The target is the UPF0125 protein F4219_06165 from a Gammaproteobacteria bacterium.

Target sequence: MRVNVVYAVVGQAWEVDLECPTGTRVIEAVELALEENEFKEVELKGEETFAVWNEVVRRSHVLQDGDRLEILRDLVVSPMERRRMYAKLNKPDPD

Starting antibody Fv, numbered sequentially along each chain: VH: QVQLVETGGGLVQPGGSLRLSCEASEITLSKFNMTWVRQAPGKGLEWVSLITTDGDTYLSDSLKGRFTVSRDNSKNTMNLEMNSLRAGDTAVYYCARQLNLENMPLTVWGQGTTVTVSS VL: AIQLTQSPSSLSASVGDRVTITCQATHDIEDNLNWYQQKPGKAPKLLIYDANNLYTGVPSRFSGSGFGTTFTFTISSLQPEDIATYFCHQNYKLPGIFGPGTKVEIK

A model of the two together, with the target as the first chain:
């Protein structure tokens, strides 16, 4: 299945598309994403929050085909800030 | 396709020294917390050491003063220096990695390298 | 320091049998308990993390449960390729201690 993974901080984001097995969980997708060249500069700090389609999820959440997984650092992301963040990435907020 | 490979094992006399290395292709090891685990013949798994992404090191209490864990980012390796080796250090030594997140399991393991301490 | 015990230390079962292994911790570790499989002559392999989460690529016949101090690992229908030693592992506090292992054999 295909999953899009985004690592985002204020003002900057990295993005990668993954091909992963059906039943892959958030934390497993994070590990795979860190192996990709697009995430070469990405380093986890241990305090990241995970979201799928604008909803906070646990690290054990099972991903679905076509999901957009967001790894968010240093932010409590309000709905307004999420909309602004998607606008900077030129993508619609998945409400 | 990500593989961890341990090297540097061998036969050594008591009191001797060895340096083990863990390396990987296609990933940057410094982005992960890295662990050494050993297994004596016919025995269970024993945690040896951890080196974090920030470079902090932790060793098993029984091995402090004899073993040192380090990273060489230029070679993309994690290393274990073993000194004053004893018969009880005879084991297969595995490297393993985990994400730098709270309470993570060891998700990727190497195949191990064998250390034999014998006169 | 946190210690882990496993029971039984070994077992022998027939293909298709349900196999259950118990791990006990001396301290409350919440759900911070993992299960690894080690086949003879091979490196350990993660099967289950955070007590009950099946790792990617692991067959659905494997499962785990528990919270606090008592944890259970189950093989719902034992297969020939499941001959291995199974270890529990706590990652709640350093040092990340392993249980003594449970050897599973086919009868």
């Amino acid at each position: 299945m295909r999953v899009n993974v985004v690592y985002a901080v204020v003002g900057q984001a990295w993005e990668v598309d993954l091909e992963c097995p059906t039943g892959t969980r958030v934390i497993e997708a994070v590990e795979l994403a860190l192996e990709e060249n697009e995430f070469k500069e990405v380093e986890l700090k241990g305090e990241e929050t995970f979201a799928v389609w604008n909803e906070v999820v646990r690290r054990s959440h099972v991903l679905q085909d076509g999901d957009r997984l967001e790894i968010l650092r240093d932010l409590v992301v309000s709905p307004m800030e999420r909309r602004r963040m998607y606008a900077k990435l030129n993508k619609p907020d998945p409400d | 396709q990500v593989q961890l490979v341990e090297t540097g094992g061998g036969l050594v006399q008591p009191g001797g020294s060895l340096r083990l290395s863990c390396e990987a292709s296609e990933i940057t090891l410094s982005k992960f917390n890295m662990t050494w685990v050993r297994q004596a013949p016919g025995k269970g798994l024993e945690w040896v050491s951890l080196i974090t992404t920030d470079g902090d090191t932790y060793l098993s209490d029984s091995l402090k003063g004899r073993f040192t864990v380090s990273r060489d980012n230029s070679k993309n390796t994690m290393n274990l220096e073993m000194n004053s080796l004893r018969a009880g250090d005879t084991a297969v030594y595995y490297c393993a990695r985990q994400l730098n997140l709270e309470n993570m399991p060891l998700t990727v393991w190497g195949q191990g390298t064998t250390v034999t301490v014998s006169s | 320091a946190i210690q882990l015990t496993q029971s039984p230390s070994s077992l022998s079962a027939s293909v298709g049998d349900r196999v259950t292994i118990t791990c006990q911790a001396t301290h409350d570790i919440e759900d911070n308990l993992n299960w690894y499989q080690q086949k003879p002559g091979k490196a350990p392999k993660l099967l289950i993390y955070d007590a009950n989460n099946l790792y990617t690529g692991v067959p659905s016949r494997f499962s785990g449960s528990g919270f606090g101090t008592t944890f259970t690992f189950t093989i719902s229908s034992l297969q020939p390729e499941d001959i291995a030693t199974y270890f529990c592992h706590q990652n709640y506090k350093l040092p990340g201690i392993f249980g003594p292992g449970t050897k599973v054999e086919i009868k």

All structures, and all verdicts on whether a change helped, harmed or maintained binding, came from computation rather than measurement.

## Variant 1: heavy position 99

Heavy Leu99, in CDR-H3, was changed to His. The leucine had packed against target Ile27, Val30, Glu31 and Leu44. Computed binding went down sharply, and the starting design remained the incumbent. The variant could not be placed on the target with confidence, so its contacts were unknown. A polar ring was probably a poor match for this largely aliphatic patch.

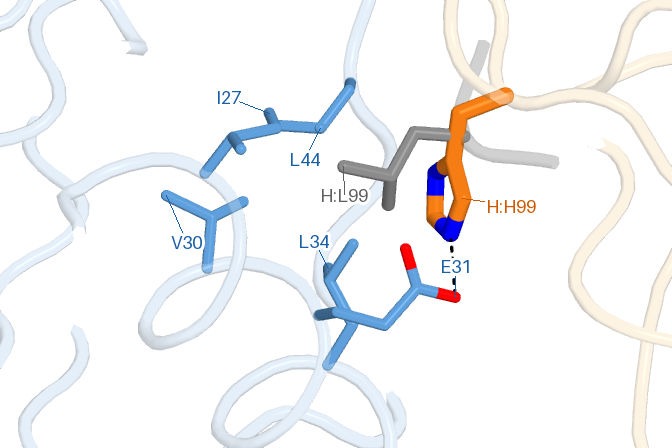
Heavy Leu99 to His beside target Ile27, Val30, Glu31, Leu34 and Leu44, with the old side chain gray, the new one orange and target residues blue. These views use one predicted model apiece and draw its polar contacts as dashes; only those that persist from model to model count as bonds in the text.

## Variant 2: light position 55

Light Tyr55 of CDR-L2, which lay against target Glu28 and hydrogen-bonded to Glu31, was changed to Lys. Computed binding went up, making this variant the incumbent.

The lysine only grazed target Glu28, but light Thr56 gained packing on target Pro21 and a further hydrogen bond to Glu28, while heavy Asn100 formed a main-chain hydrogen bond with target Gly46. A positive charge near the acidic helix probably helped, as may these neighboring adjustments.

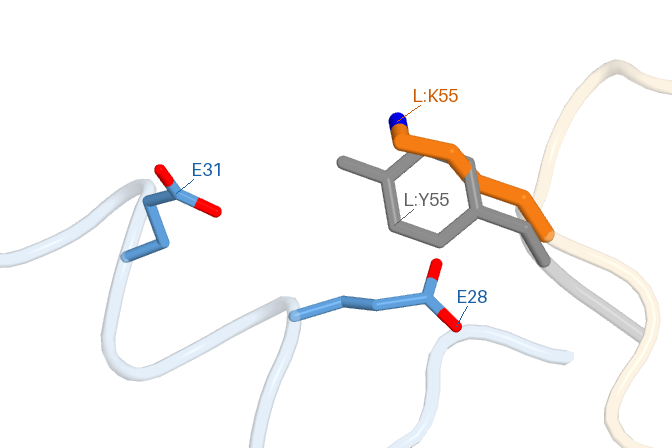
Light Tyr55 to Lys, with target Glu28 and Glu31.

## Variant 3: light position 30

In CDR-L1, light Glu30 had no lasting contact with the target and was changed to Arg. Computed binding stayed about level, and the incumbent was kept. The arginine made no lasting contact either, so the charge reversal was probably too remote to matter.

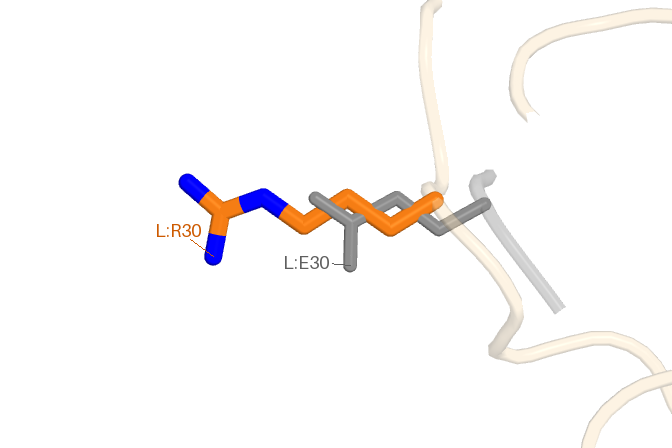
Light Glu30 to Arg, with no target residue near enough to draw.

## Variant 4: heavy position 26

Heavy Glu26, a CDR-H1 residue that just brushed target Glu35, was changed to Phe. This made little difference to computed binding and was not adopted. The phenylalanine found no steady partner, suggesting that the position lay too far out for a large hydrophobic group to be useful.

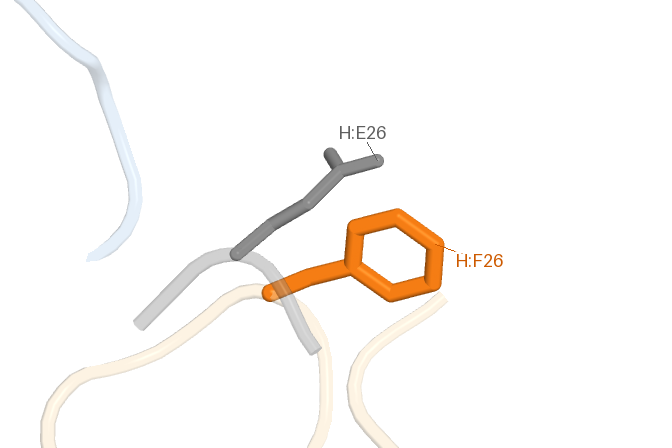
Heavy Glu26 to Phe, with no target residue within drawing range.

## Variant 5: light positions 49 and 50

Two changes came together: light Tyr49 to Ile and light Asp50 to Phe. The framework tyrosine had packed on target Arg25, Ile27 and Glu28 and hydrogen-bonded to Glu28. The aspartate, in CDR-L2, had formed a salt bridge with target Arg59. With the pair, computed binding went down, and the incumbent stood.

Light Ile49 scarcely reached target Arg25 and Ile27, and light Phe50 scarcely reached Arg59 and Ser60. Heavy Asn103 also lost its backbone hydrogen bond to target Arg59. Extra packing by CDR-H3 apparently could not repay these losses, though the cost could not be divided between the changes.

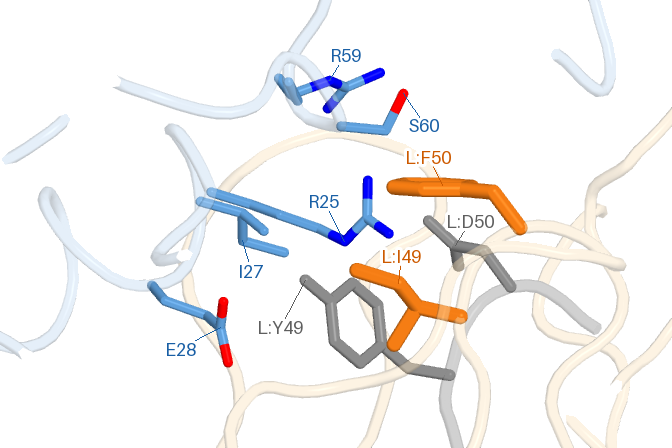
Light Tyr49 to Ile and Asp50 to Phe, with target Arg25, Ile27, Glu28, Arg59 and Ser60.

## Variant 6: heavy position 107

Heavy Thr107 of CDR-H3 both packed against and hydrogen-bonded to target Glu31. It was changed to Asn. Computed binding went down, so the threonine stayed. The asparagine made the same interactions, leaving the decline unexplained by contacts. The branched threonine may have supported the loop's shape better.

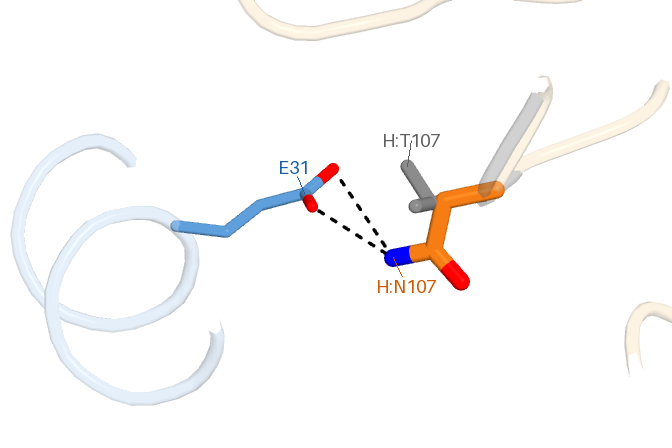
Heavy Thr107 to Asn, next to target Glu31.

## Variant 7: light position 55

Light Lys55, in only slight contact with target Glu28, was changed to Thr. Computed binding went down, and the incumbent kept its lysine.

The threonine also grazed target Glu28. Despite some gains elsewhere, light Tyr49 lost its packing and hydrogen bond with Glu28, and heavy Arg97 stopped packing on target Glu31. Lysine had now outperformed both a large and a small neutral residue, which pointed to its charge as the useful property.

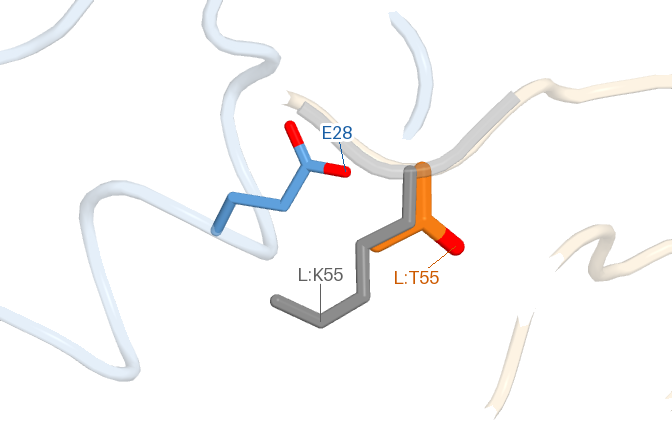
Light Lys55 to Thr, next to target Glu28.

## Variant 8: heavy position 28

Heavy Thr28 in CDR-H1, which had no steady target contact, was changed to Lys. Computed binding went up, and the variant took over as incumbent.

The lysine packed against target Lys40 and formed a salt bridge with Glu41, while heavy Lys31 gained packing on target Leu34. The longer, positive side chain probably succeeded by reaching an acidic loop residue that threonine could not.

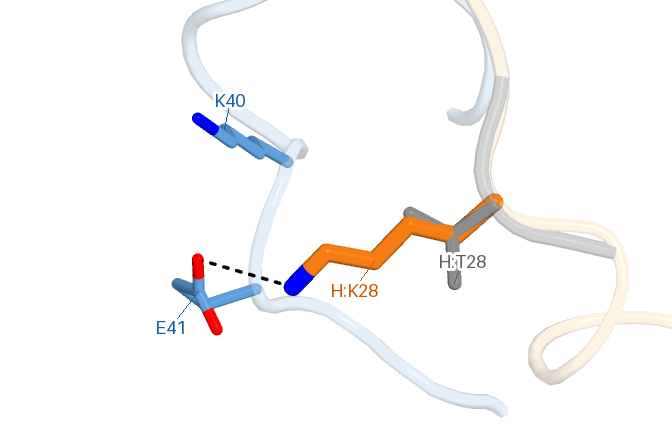
Heavy Thr28 to Lys, with target Lys40 and Glu41 and the old binder superimposed on the new pose.

## Variant 9: heavy position 99

Heavy Leu99, packed in the incumbent against target Ile27, Glu31 and Leu44, was changed to Asn. Computed binding went down steeply, and the change was discarded.

The asparagine hydrogen-bonded to target Glu31 and still packed on Glu31 and Leu44, but no longer on Ile27. Heavy Asn100 lost its main-chain bond to target Gly46. Although similar to leucine in size, the amide presumably cost more to bury than its hydrogen bond returned.

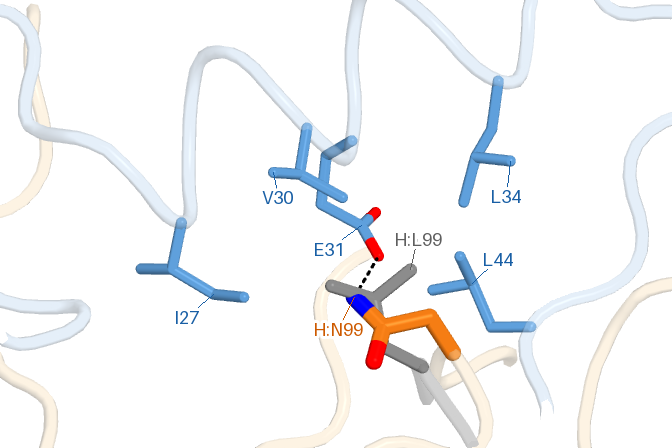
Heavy Leu99 to Asn, among target Ile27, Val30, Glu31, Leu34 and Leu44.

## Variant 10: heavy position 103

Heavy Asn103, whose backbone hydrogen-bonded to target Arg59 from CDR-H3, was changed to Asp. The incumbent held, as computed binding went down. The backbone bond survived and no salt bridge appeared, so the contacts offered no explanation. An unpaired negative charge may have been unfavorable against this acidic target, even near an arginine.

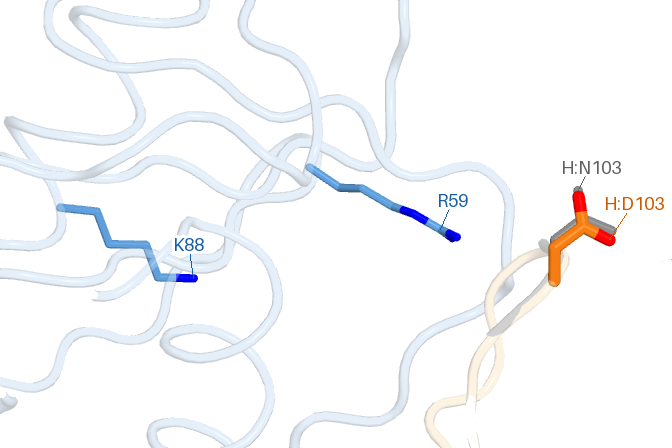
Heavy Asn103 to Asp, with target Arg59 and Lys88.

## Variant 11: heavy position 99

Heavy Leu99 was changed to Gly, removing the side chain that rested on target Ile27, Glu31 and Leu44. Computed binding went down by a wide margin, and leucine was retained. No reliable model of the complex emerged. Glycine probably left the patch uncovered and loosened the loop. Together with His and Asn, it suggested a need for nonpolar bulk here.

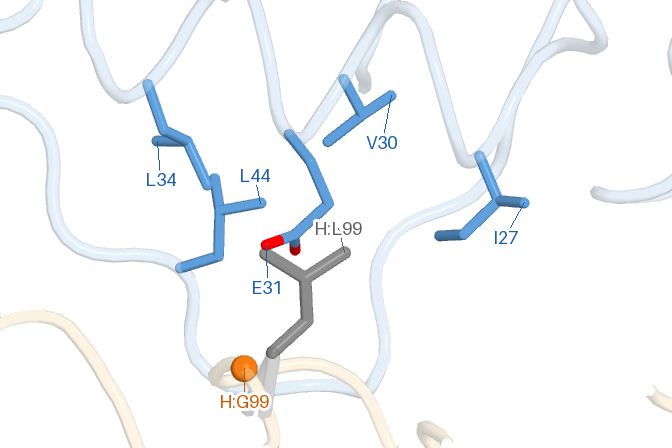
Heavy Leu99 to Gly, among target Ile27, Val30, Glu31, Leu34 and Leu44.

## Variant 12: heavy positions 33 and 104

This variant combined heavy Asn33 to Ile in CDR-H1 with heavy Met104 to Ala in CDR-H3. The asparagine had no steady target contact, whereas the methionine packed on target Ile27. Computed binding went up, and both changes entered the incumbent.

Heavy Ile33 made no steady contact, and heavy Ala104 only brushed target Arg59. Heavy Leu101, however, gave up packing on target Gly46 and gained it on Ile27 and Phe50. The pair may have let that leucine settle onto a more hydrophobic surface, but neither change was tested alone.

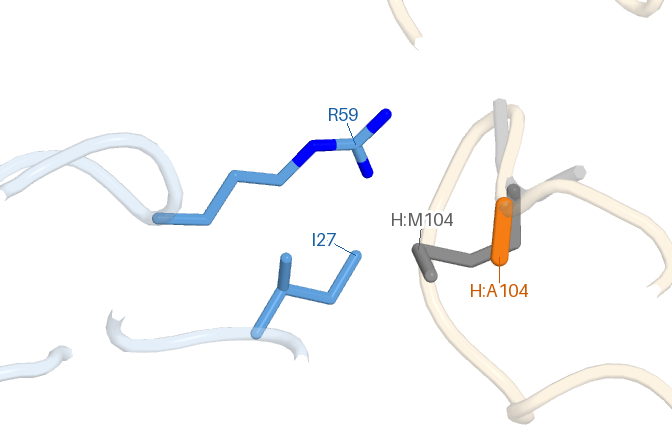
Heavy Met104 to Ala, with target Ile27 and Arg59.

## Variant 13: heavy position 100 and light position 54

Heavy Asn100 was changed to Asp and light Leu54 to Ala. The CDR-H3 asparagine had hydrogen-bonded through its side chain to the backbone of target Leu44, and through its main chain to Gly46. The CDR-L2 leucine had only grazed target Glu28. Computed binding went down heavily, and neither change was kept.

Heavy Asp100 retained the bond to target Gly46 but not that to Leu44. Light Ala54 brushed target Arg25 and Glu28, and light Lys55 lost a salt bridge that it had by then formed with Glu28. Aspartate cannot donate a hydrogen bond to a backbone carbonyl, a plausible cause, although the alanine may have contributed.

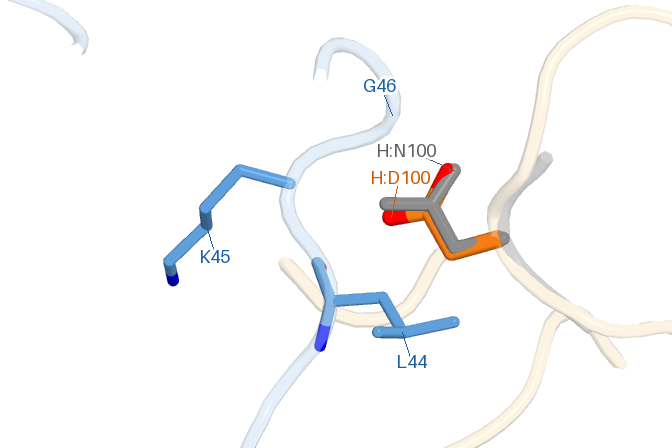
Heavy Asn100 to Asp, with target Leu44, Lys45 and Gly46.

## Variant 14: light position 56

Light Thr56 of CDR-L2 was changed to Val. It had packed on target Pro21, Thr24 and Glu28, bonding to Glu28 through both backbone and hydroxyl. Computed binding was essentially unchanged, so the incumbent remained.

The similarly shaped valine preserved the packing and backbone bond and also reached target Gly23. That may have offset the loss of the hydroxyl bond and of the salt bridge between light Lys55 and target Glu28.

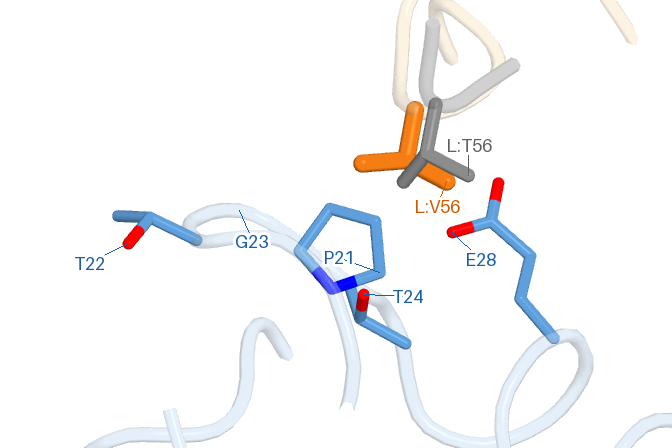
Light Thr56 to Val, with target Pro21, Thr22, Gly23, Thr24 and Glu28.

## Variant 15: heavy position 100

Heavy Asn100, hydrogen-bonded to the backbone of target Leu44 and Gly46, was changed to Ser. Computed binding went down markedly, leaving the incumbent in place.

The serine lost these bonds and barely reached target Gly46. Heavy Lys31 lost its bond to target Val42, and heavy Leu101 its packing on Ile27. New contacts, including a salt bridge from light Asp31 to target Arg58, did not compensate. Serine was probably too short, suggesting that both the reach and the donor group of asparagine mattered.

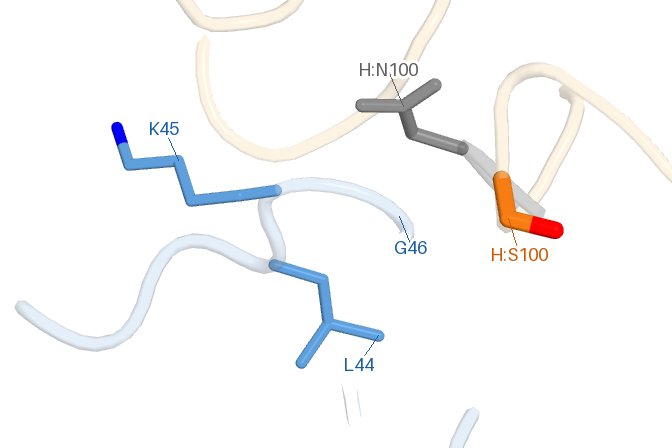
Heavy Asn100 to Ser, with target Leu44, Lys45 and Gly46.

## What the predictions favored

The best design was variant 12, carrying light Tyr55 to Lys and heavy Thr28 to Lys, Asn33 to Ile and Met104 to Ala. Its interface was modelled with confidence, and its computed binding was far above that of the start.

Final sequence: VH: QVQLVETGGGLVQPGGSLRLSCEASEIKLSKFIMTWVRQAPGKGLEWVSLITTDGDTYLSDSLKGRFTVSRDNSKNTMNLEMNSLRAGDTAVYYCARQLNLENAPLTVWGQGTTVTVSS VL: AIQLTQSPSSLSASVGDRVTITCQATHDIEDNLNWYQQKPGKAPKLLIYDANNLKTGVPSRFSGSGFGTTFTFTISSLQPEDIATYFCHQNYKLPGIFGPGTKVEIK

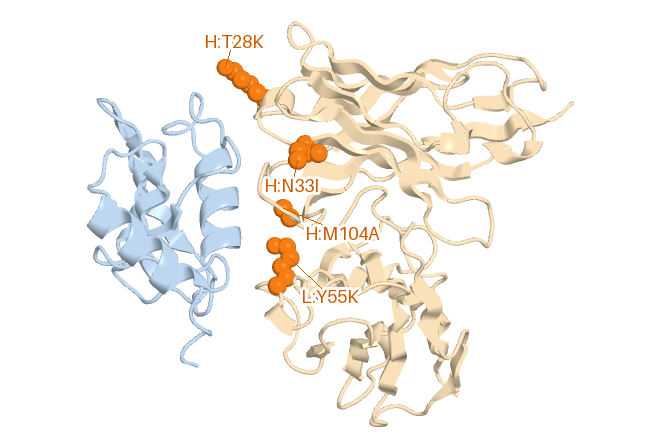
The final complex, with the target pale blue, the binder pale orange and side chains differing from the start as orange spheres.

At the center, the predictions favored aliphatic bulk at heavy 99 against target Ile27 and Leu44, with heavy Leu101 extending the packing to Phe50. Between them, heavy 100 was best as an asparagine bonded to the target backbone.

Around this core, they favored positive side chains within reach of target glutamates: light Lys55 at Glu28, heavy Lys28 at Glu41, and the untested heavy Arg97 at Glu31 and Glu35. They also favored keeping heavy Thr107 at target Glu31, and light Tyr49 and Asp50 as a pair facing Glu28 and Arg59. Light 56 accepted either threonine or valine.

The changes to avoid were polar residues or glycine at heavy 99, shortening or probably charging heavy 100, aspartate at heavy 103, and trading the light 49 and 50 pair for purely hydrophobic residues. Adding charge or bulk beyond the target's reach brought no predicted benefit at light 30 or heavy 26.